# Replacements in an antibody Fv against sporulation protein YabP

The target is sporulation protein YabP from Oscillospiraceae.

Target sequence: MSEALMHDIVIENRKRLSATGIQNVDSYEDDCIVAQSECGEIVIKGHELKISRLSVETGDMTVDGNIDSVSYNAPKVSGSFFSRVFK

Starting Fv, with heavy and light chains each numbered sequentially: VH: EVTLKESGPALVKPTQTLTLTCTFSGFSLDFDVVEAGWIRQPPGKALEWLANIYSHKVKAYNPSLKNRLTISKDTSKNQVVLTMTNMDPVDTATYYCARVYAGQYAVWGQGTMVTVSS VL: DIQMTQSPSSLSASVGDRVTITCLASEDIEGYLAWYQQKPGKAPKLLIYAASNLESGVPSRFSGSGSGTDYTLTISSLQPEDFATYYCQQDYILEYTFGGGTKVEIK

This is the structural model for those sequences.
């Protein structure tokens, strides 16, 4: 058991996305990937998206392709706590 | 010390569906995070990758066999299952399961020979 | 998909020889390459991961190198237990590919 998991995203040239703290992948399409993270639901949109690496055990994911957007949906936790910490 | 053991029929008739089970032992981690794959080897021939499972939703298949293969996990039994439809004598091979860790097959089962013959 | 071309398909060598096996990827795989050893009747055994890292318990006479599309496994001084078939495998993408194998035989 490591310390508290961190969630980071690095996007290189809009061609590669590397993420940490990934807990699950809910949907995987060539134009949209949806994953759960320590910081909520991540929606990755683009073209010709491919998950090139994934380890749920270590929480790592790499996505290659043409990345158009990355957005977060509110996590399924108490919104009052999250709002106080991050607002 | 993680060990893997393949199980399934030794003999399958042409057109039948093959179901192989890989049972993990000595594993202390949550099985939901376990990643695994299946590899086959016809007698005297090279290794051929069949499929990997990275999560319940993220799976990869050999493109030439994609329509015939299904890989899944049964977390309650610590098992990874491979199903291969429409078996043919050319599918006669030793079938291995292996644990994927950080992108490589660090632990392999001993293999199970499957003969496809009428 | 990514094709892995392994050469030679077989070679004969003597104990003490330096042996080199090559693996060529059809596209840049950024060092995501493993090497396996397989003896007759046995499952493959991981030797090298991430192109150049020795797996625990593997003798130091084994080494891996390469980048991009070109990768090499070297046995610096061949031992009797090293006569086996060797495979490369890419894990750059989720769909893995093995090379065709190299059988190392006694001269």

All structures and binding effects are computed rather than measured.

## Heavy Ala102→Lys

Once heavy Ala102→Lys is made, the predicted interaction is about as strong as in the starting design. In CDR-H3, alanine forms a backbone hydrogen bond to target Arg53, whereas lysine rests against target Thr58. The exchange appears even, and the starting design remains the running best.

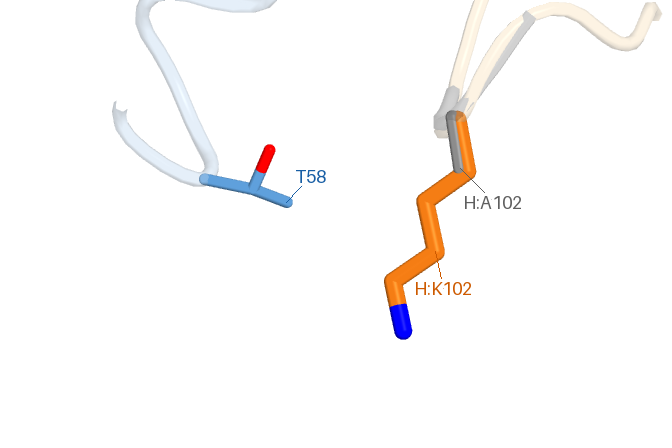
Heavy Ala102→Lys beside target Thr58, with the old binder overlaid on the new pose, the old side chain gray, the new one orange and the target blue. Dashes in these pictures mark polar contacts in a single prediction; the description keeps to bonds found in a majority of the models.

## Light Tyr32→Gln/Leu94→Phe

The light Tyr32→Gln/Leu94→Phe mutant is expected to bind far less tightly than the running best. Beforehand, Tyr32 in CDR-L1 lies against target Arg53, and Leu94 in CDR-L3 covers the target strand from Ile51 to Arg53. The mutant cannot be placed reliably, so its contacts are unknown, and the loss cannot be assigned to either replacement.

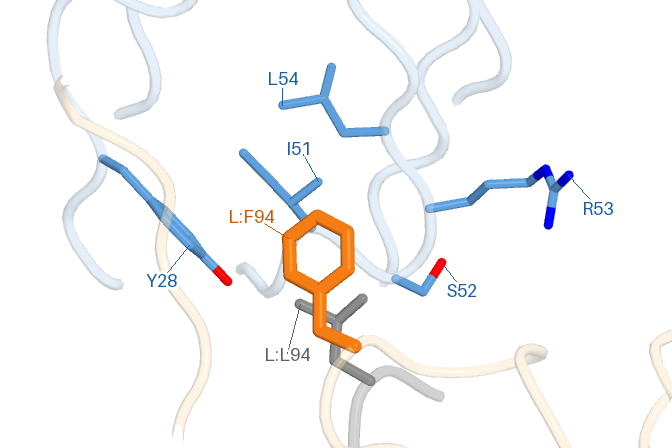
Light Leu94→Phe with target Tyr28 and Ile51 to Leu54.

## Heavy Lys57→Ile

In terms of predicted binding, heavy Lys57→Ile is an improvement over the running best. This CDR-H2 position shifts its contact from target Val25 to neighbouring Asp26. A compact, β-branched side chain may settle against this strand better than flexible lysine does. The replacement is carried forward.

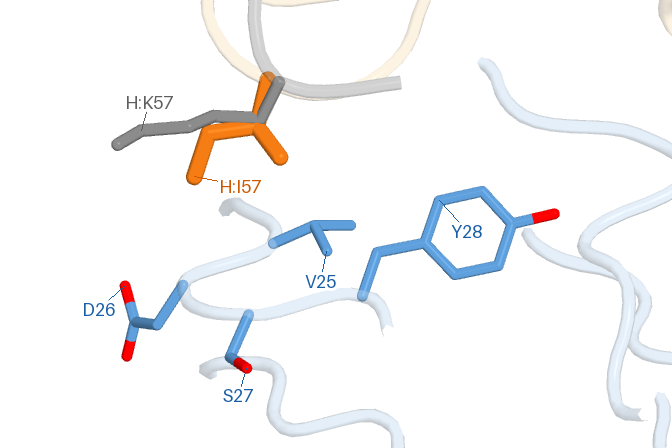
Heavy Lys57→Ile with target Val25 to Tyr28.

## Heavy Glu35→Asp/Ser55→Gly

With heavy Glu35→Asp/Ser55→Gly in place, the modelled interaction is strengthened. In CDR-H1, the shorter aspartate keeps the hydrogen bond to the backbone of target Val56 but gives up glutamate's contact with target Ser55. In CDR-H2, serine has no consistent partner, while glycine grazes target Asn24 and Val56. Light Leu94 also gains contact with target Leu54. Smaller residues may let the Fv sit closer, although neither replacement is tested alone. Both are carried forward.

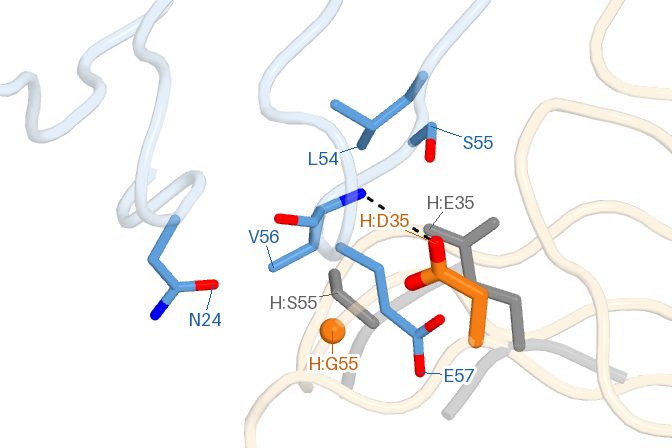
Heavy Glu35→Asp/Ser55→Gly with target Asn24 and Leu54 to Glu57.

## Heavy Leu29→Met

The heavy Leu29→Met mutant is predicted to bind about as well as the running best. This CDR-H1 leucine touches target Glu57 in the starting design but has no lasting target contact in the running best. Methionine makes none either, which probably explains the neutral result. Leucine stays.

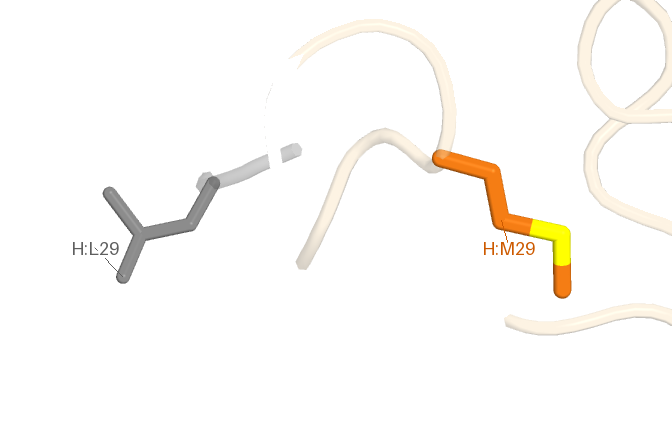
Heavy Leu29→Met, with the old binder overlaid on the new pose and no target residue near enough to draw.

## Light Leu94→Tyr

For computed binding, light Leu94→Tyr is a large step backward. Leucine lies along target Ile51 to Leu54 and forms a main-chain hydrogen bond with the backbone of target Ser52. Tyrosine keeps that bond and the contacts with target Ile51 and Ser52, but loses Arg53 and Leu54. Its rigid ring probably follows the strand less closely, and leucine is retained.

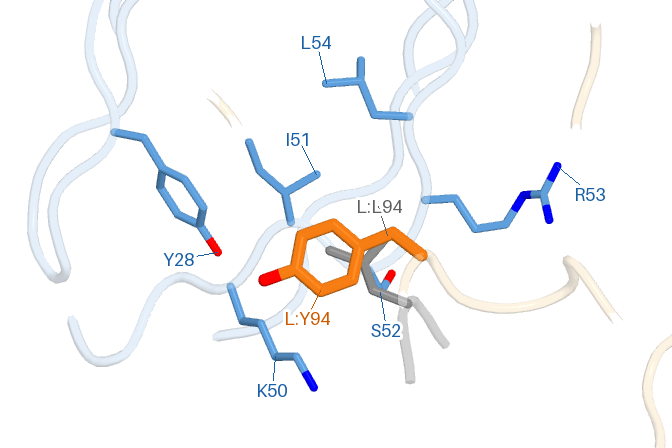
Light Leu94→Tyr with target Tyr28 and Lys50 to Leu54.

## Heavy Gly55→Pro/light Leu94→Ile

Once heavy Gly55→Pro/light Leu94→Ile is introduced, the predicted interaction is severely undermined. No dependable pose shows what becomes of glycine's glancing contacts or leucine's fit along target Ile51 to Leu54. Proline could distort CDR-H2, and isoleucine's branching could disturb the strand contact, but the effects cannot be separated. Neither is kept.

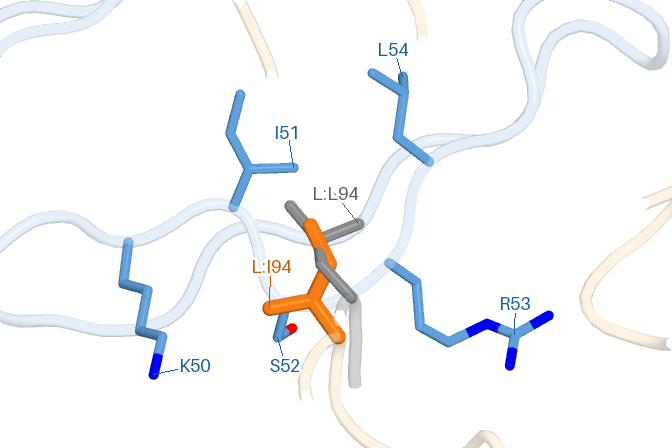
Light Leu94→Ile with target Lys50 to Leu54.

## Light Tyr32→Leu

The light Tyr32→Leu mutant is expected to bind less tightly than the running best. Both side chains touch target Arg53, so the difference may lie in the kind of contact: an aromatic ring can form a cation–π interaction with arginine, which leucine cannot. Tyrosine stays.

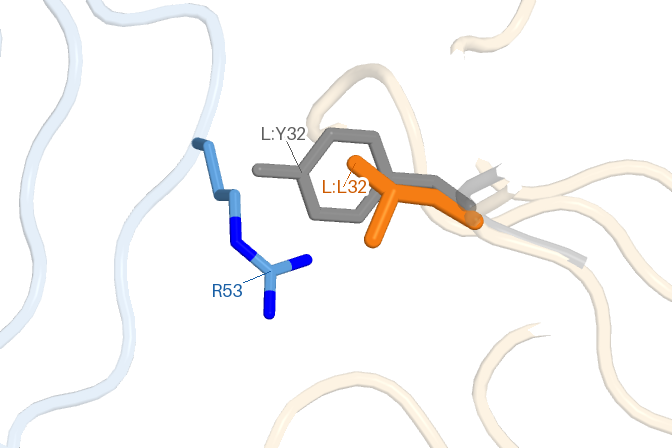
Light Tyr32→Leu beside target Arg53.

## Heavy Val58→Phe

In modelled binding, heavy Val58→Phe is a major step back from the running best. Both residues meet the hydrophobic patch of target Val25, Tyr28, Ile51 and Leu54. With phenylalanine, however, adjacent heavy Ile57 loses its contacts with target Val25 to Ser27, suggesting that the larger ring lifts CDR-H2 off that strand. New contacts from heavy Asp35 to target Ser55, Val56 and Glu57 do not compensate, and valine is retained.

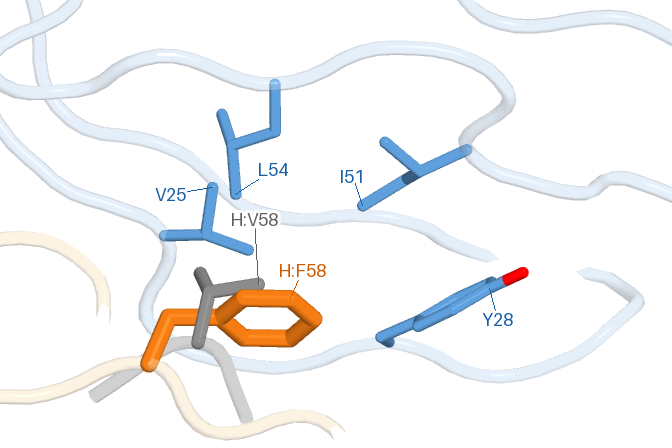
Heavy Val58→Phe among target Val25, Tyr28, Ile51 and Leu54, with the old binder overlaid on the new pose.

## Heavy Val33→Asp

After heavy Val33→Asp, the predicted interaction is preserved at about the level of the running best. Aspartate keeps this CDR-H1 position against target Val56 and adds a hydrogen bond to target Asn24. The backbone of heavy Asp32 also bonds to that asparagine, and heavy Asp35 gains packing with target Val56. The cost of desolvating a carboxylate may offset these additions. The replacement is not adopted.

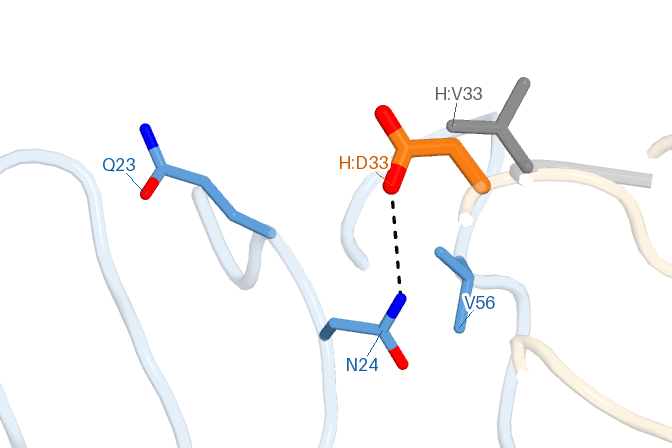
Heavy Val33→Asp with target Gln23, Asn24 and Val56.

## Heavy Tyr54→Lys

The heavy Tyr54→Lys mutant is predicted to bind much less tightly than the running best. The CDR-H2 tyrosine leans on target Leu54, whereas the mutant has no trustworthy placement. A charged side chain plausibly suits this hydrophobic contact poorly. Tyrosine stays.

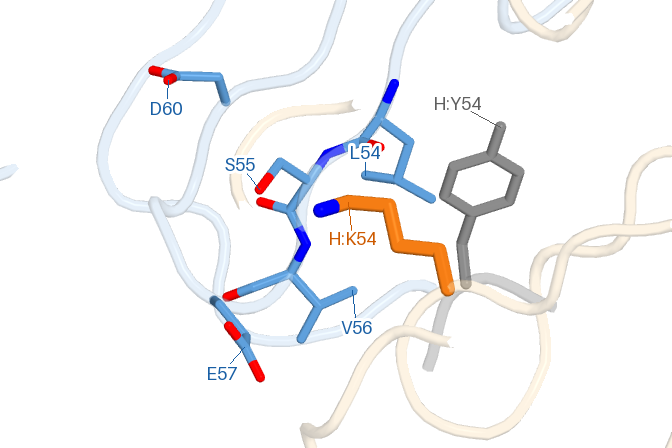
Heavy Tyr54→Lys overlaid on the earlier design's pose, with target Leu54 to Glu57 and Asp60.

## Heavy Val33→Lys

In terms of predicted binding, heavy Val33→Lys improves on the running best. Lysine keeps the contact with target Val56 and also reaches target Gln23. Heavy Asp32 gains a backbone hydrogen bond to target Asn24, while heavy Asp35 gains packing with target Val56 and a bond to the backbone of target Glu57.

Some of these gains also accompany the neutral aspartate replacement. The Gln23 contact and the Glu57 backbone bond do not, so they, or the positive charge between nearby heavy-chain aspartates, are likelier explanations. Lysine is carried forward.

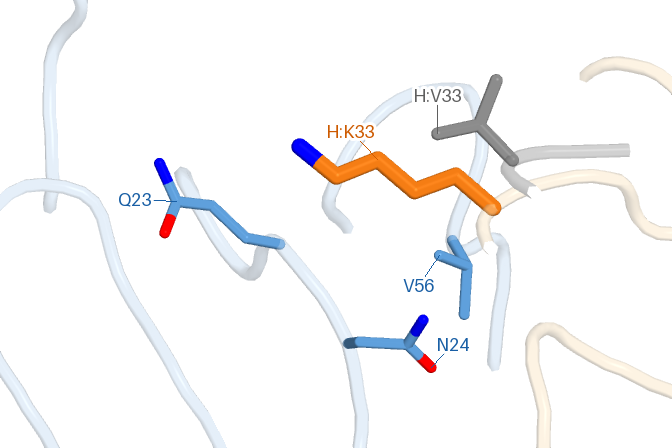
Heavy Val33→Lys with target Gln23, Asn24 and Val56.

## Heavy Tyr54→Leu/His56→Lys

Once heavy Tyr54→Leu/His56→Lys is made, the computed interaction is essentially unchanged in strength. Leucine maintains tyrosine's contact with target Leu54. Lysine keeps histidine's packing and backbone bond with target Asn24, but trades its other hydrogen bonds, to target Asn24, Asp26 and the Val25 backbone, for a salt bridge with Asp26.

Elsewhere, the backbone of heavy Ala102 bonds to target Ser55, heavy Asp35 is no longer close to the like charge of target Glu57, and light Leu94 loses target Leu54. Gains and losses may cancel, and the pair is not adopted.

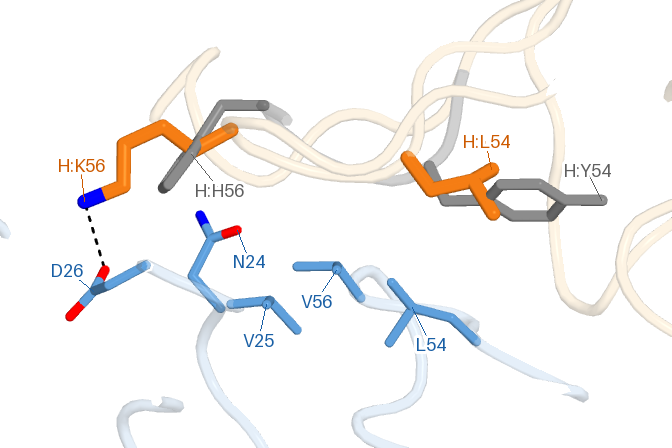
Heavy Tyr54→Leu/His56→Lys with target Asn24 to Asp26, Leu54 and Val56.

## Heavy Arg99→Ser

The heavy Arg99→Ser mutant is expected to bind more weakly than the running best. The CDR-H3 arginine forms a salt bridge with Glu57 in a target loop, while the short, neutral serine finds no stable partner. Losing that charge pair is the likely cause, and arginine is retained.

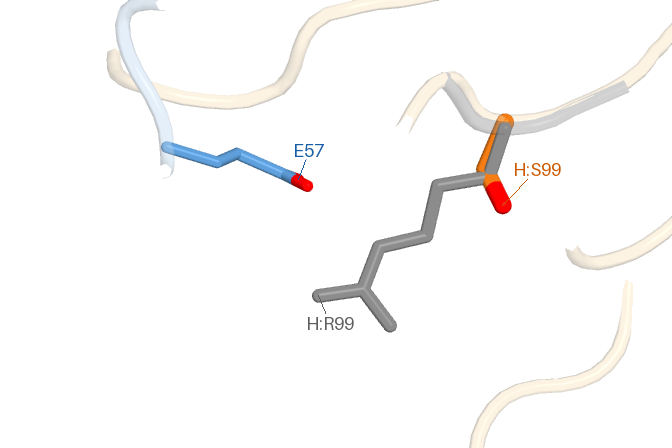
Heavy Arg99→Ser beside target Glu57.

## Heavy Gly55→Tyr

For predicted binding, heavy Gly55→Tyr is a large setback. Where glycine only brushes target Asn24 and Val56, tyrosine presses against target Ile22 to Asn24 and Leu54 to Val56, and bonds to the Ile22 backbone. Light Glu95 also gains a salt bridge with target Lys50.

However, heavy Asp32 loses its backbone bond to target Asn24, heavy Lys33 leaves target Gln23, and heavy Asp35 loses its bond to the backbone of target Glu57. The ring seems to make its contacts by displacing CDR-H1. Glycine stays.

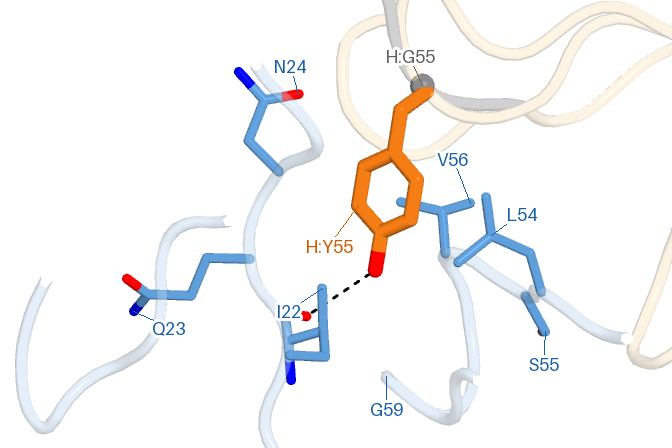
Heavy Gly55→Tyr with target Ile22 to Asn24, Leu54 to Val56 and Gly59.

## Heavy Val33→Lys/Glu35→Asp/Ser55→Gly/Lys57→Ile

The best design overall combines these four replacements. It is predicted to bind far better than the starting Fv, and its interface is modelled with confidence.

Final sequence: VH: EVTLKESGPALVKPTQTLTLTCTFSGFSLDFDKVDAGWIRQPPGKALEWLANIYGHIVKAYNPSLKNRLTISKDTSKNQVVLTMTNMDPVDTATYYCARVYAGQYAVWGQGTMVTVSS VL: DIQMTQSPSSLSASVGDRVTITCLASEDIEGYLAWYQQKPGKAPKLLIYAASNLESGVPSRFSGSGSGTDYTLTISSLQPEDFATYYCQQDYILEYTFGGGTKVEIK

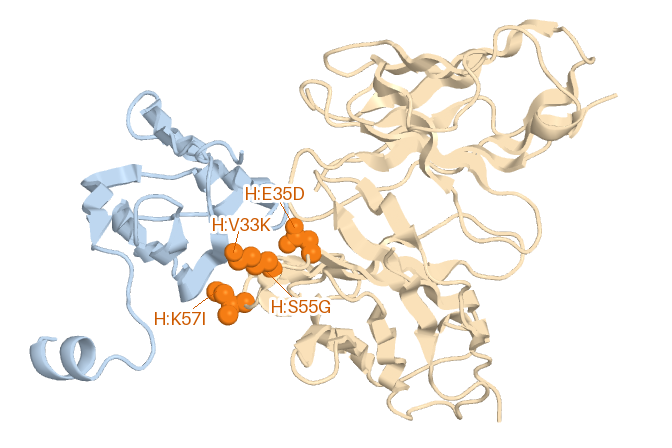
The whole final complex, with the target pale blue, the binder pale orange and the side chains that differ from the start as orange spheres.

The predictions favor a binder that fits closely over target Gln23 to Tyr28 and Ile51 to Thr58. At the centre, they prefer modest aliphatic side chains: heavy Val58 on the hydrophobic patch, heavy Ile57 along target Val25 to Ser27, and light Leu94 along target Ile51 to Leu54. Heavy position 54 appears to need a hydrophobic surface, from tyrosine or perhaps leucine, which is tested only alongside another replacement. The small residues heavy Asp35 and Gly55 are favored as a pair.

Around this core, the predictions favor a long lysine at heavy position 33, a positive charge at heavy position 99 facing target Glu57, and an aromatic ring at light position 32 against target Arg53. The final model also includes hydrogen bonds from heavy His56 to target Asn24 and Asp26, and untested salt bridges from light Glu30 and Asp91 to target Arg16 and Arg53, respectively.

The clearest choices to avoid are lysine at heavy position 54 and aromatic bulk at heavy positions 55 and 58 or light position 94. Here, added contacts bring no predicted benefit when they cost neighbouring residues their fit.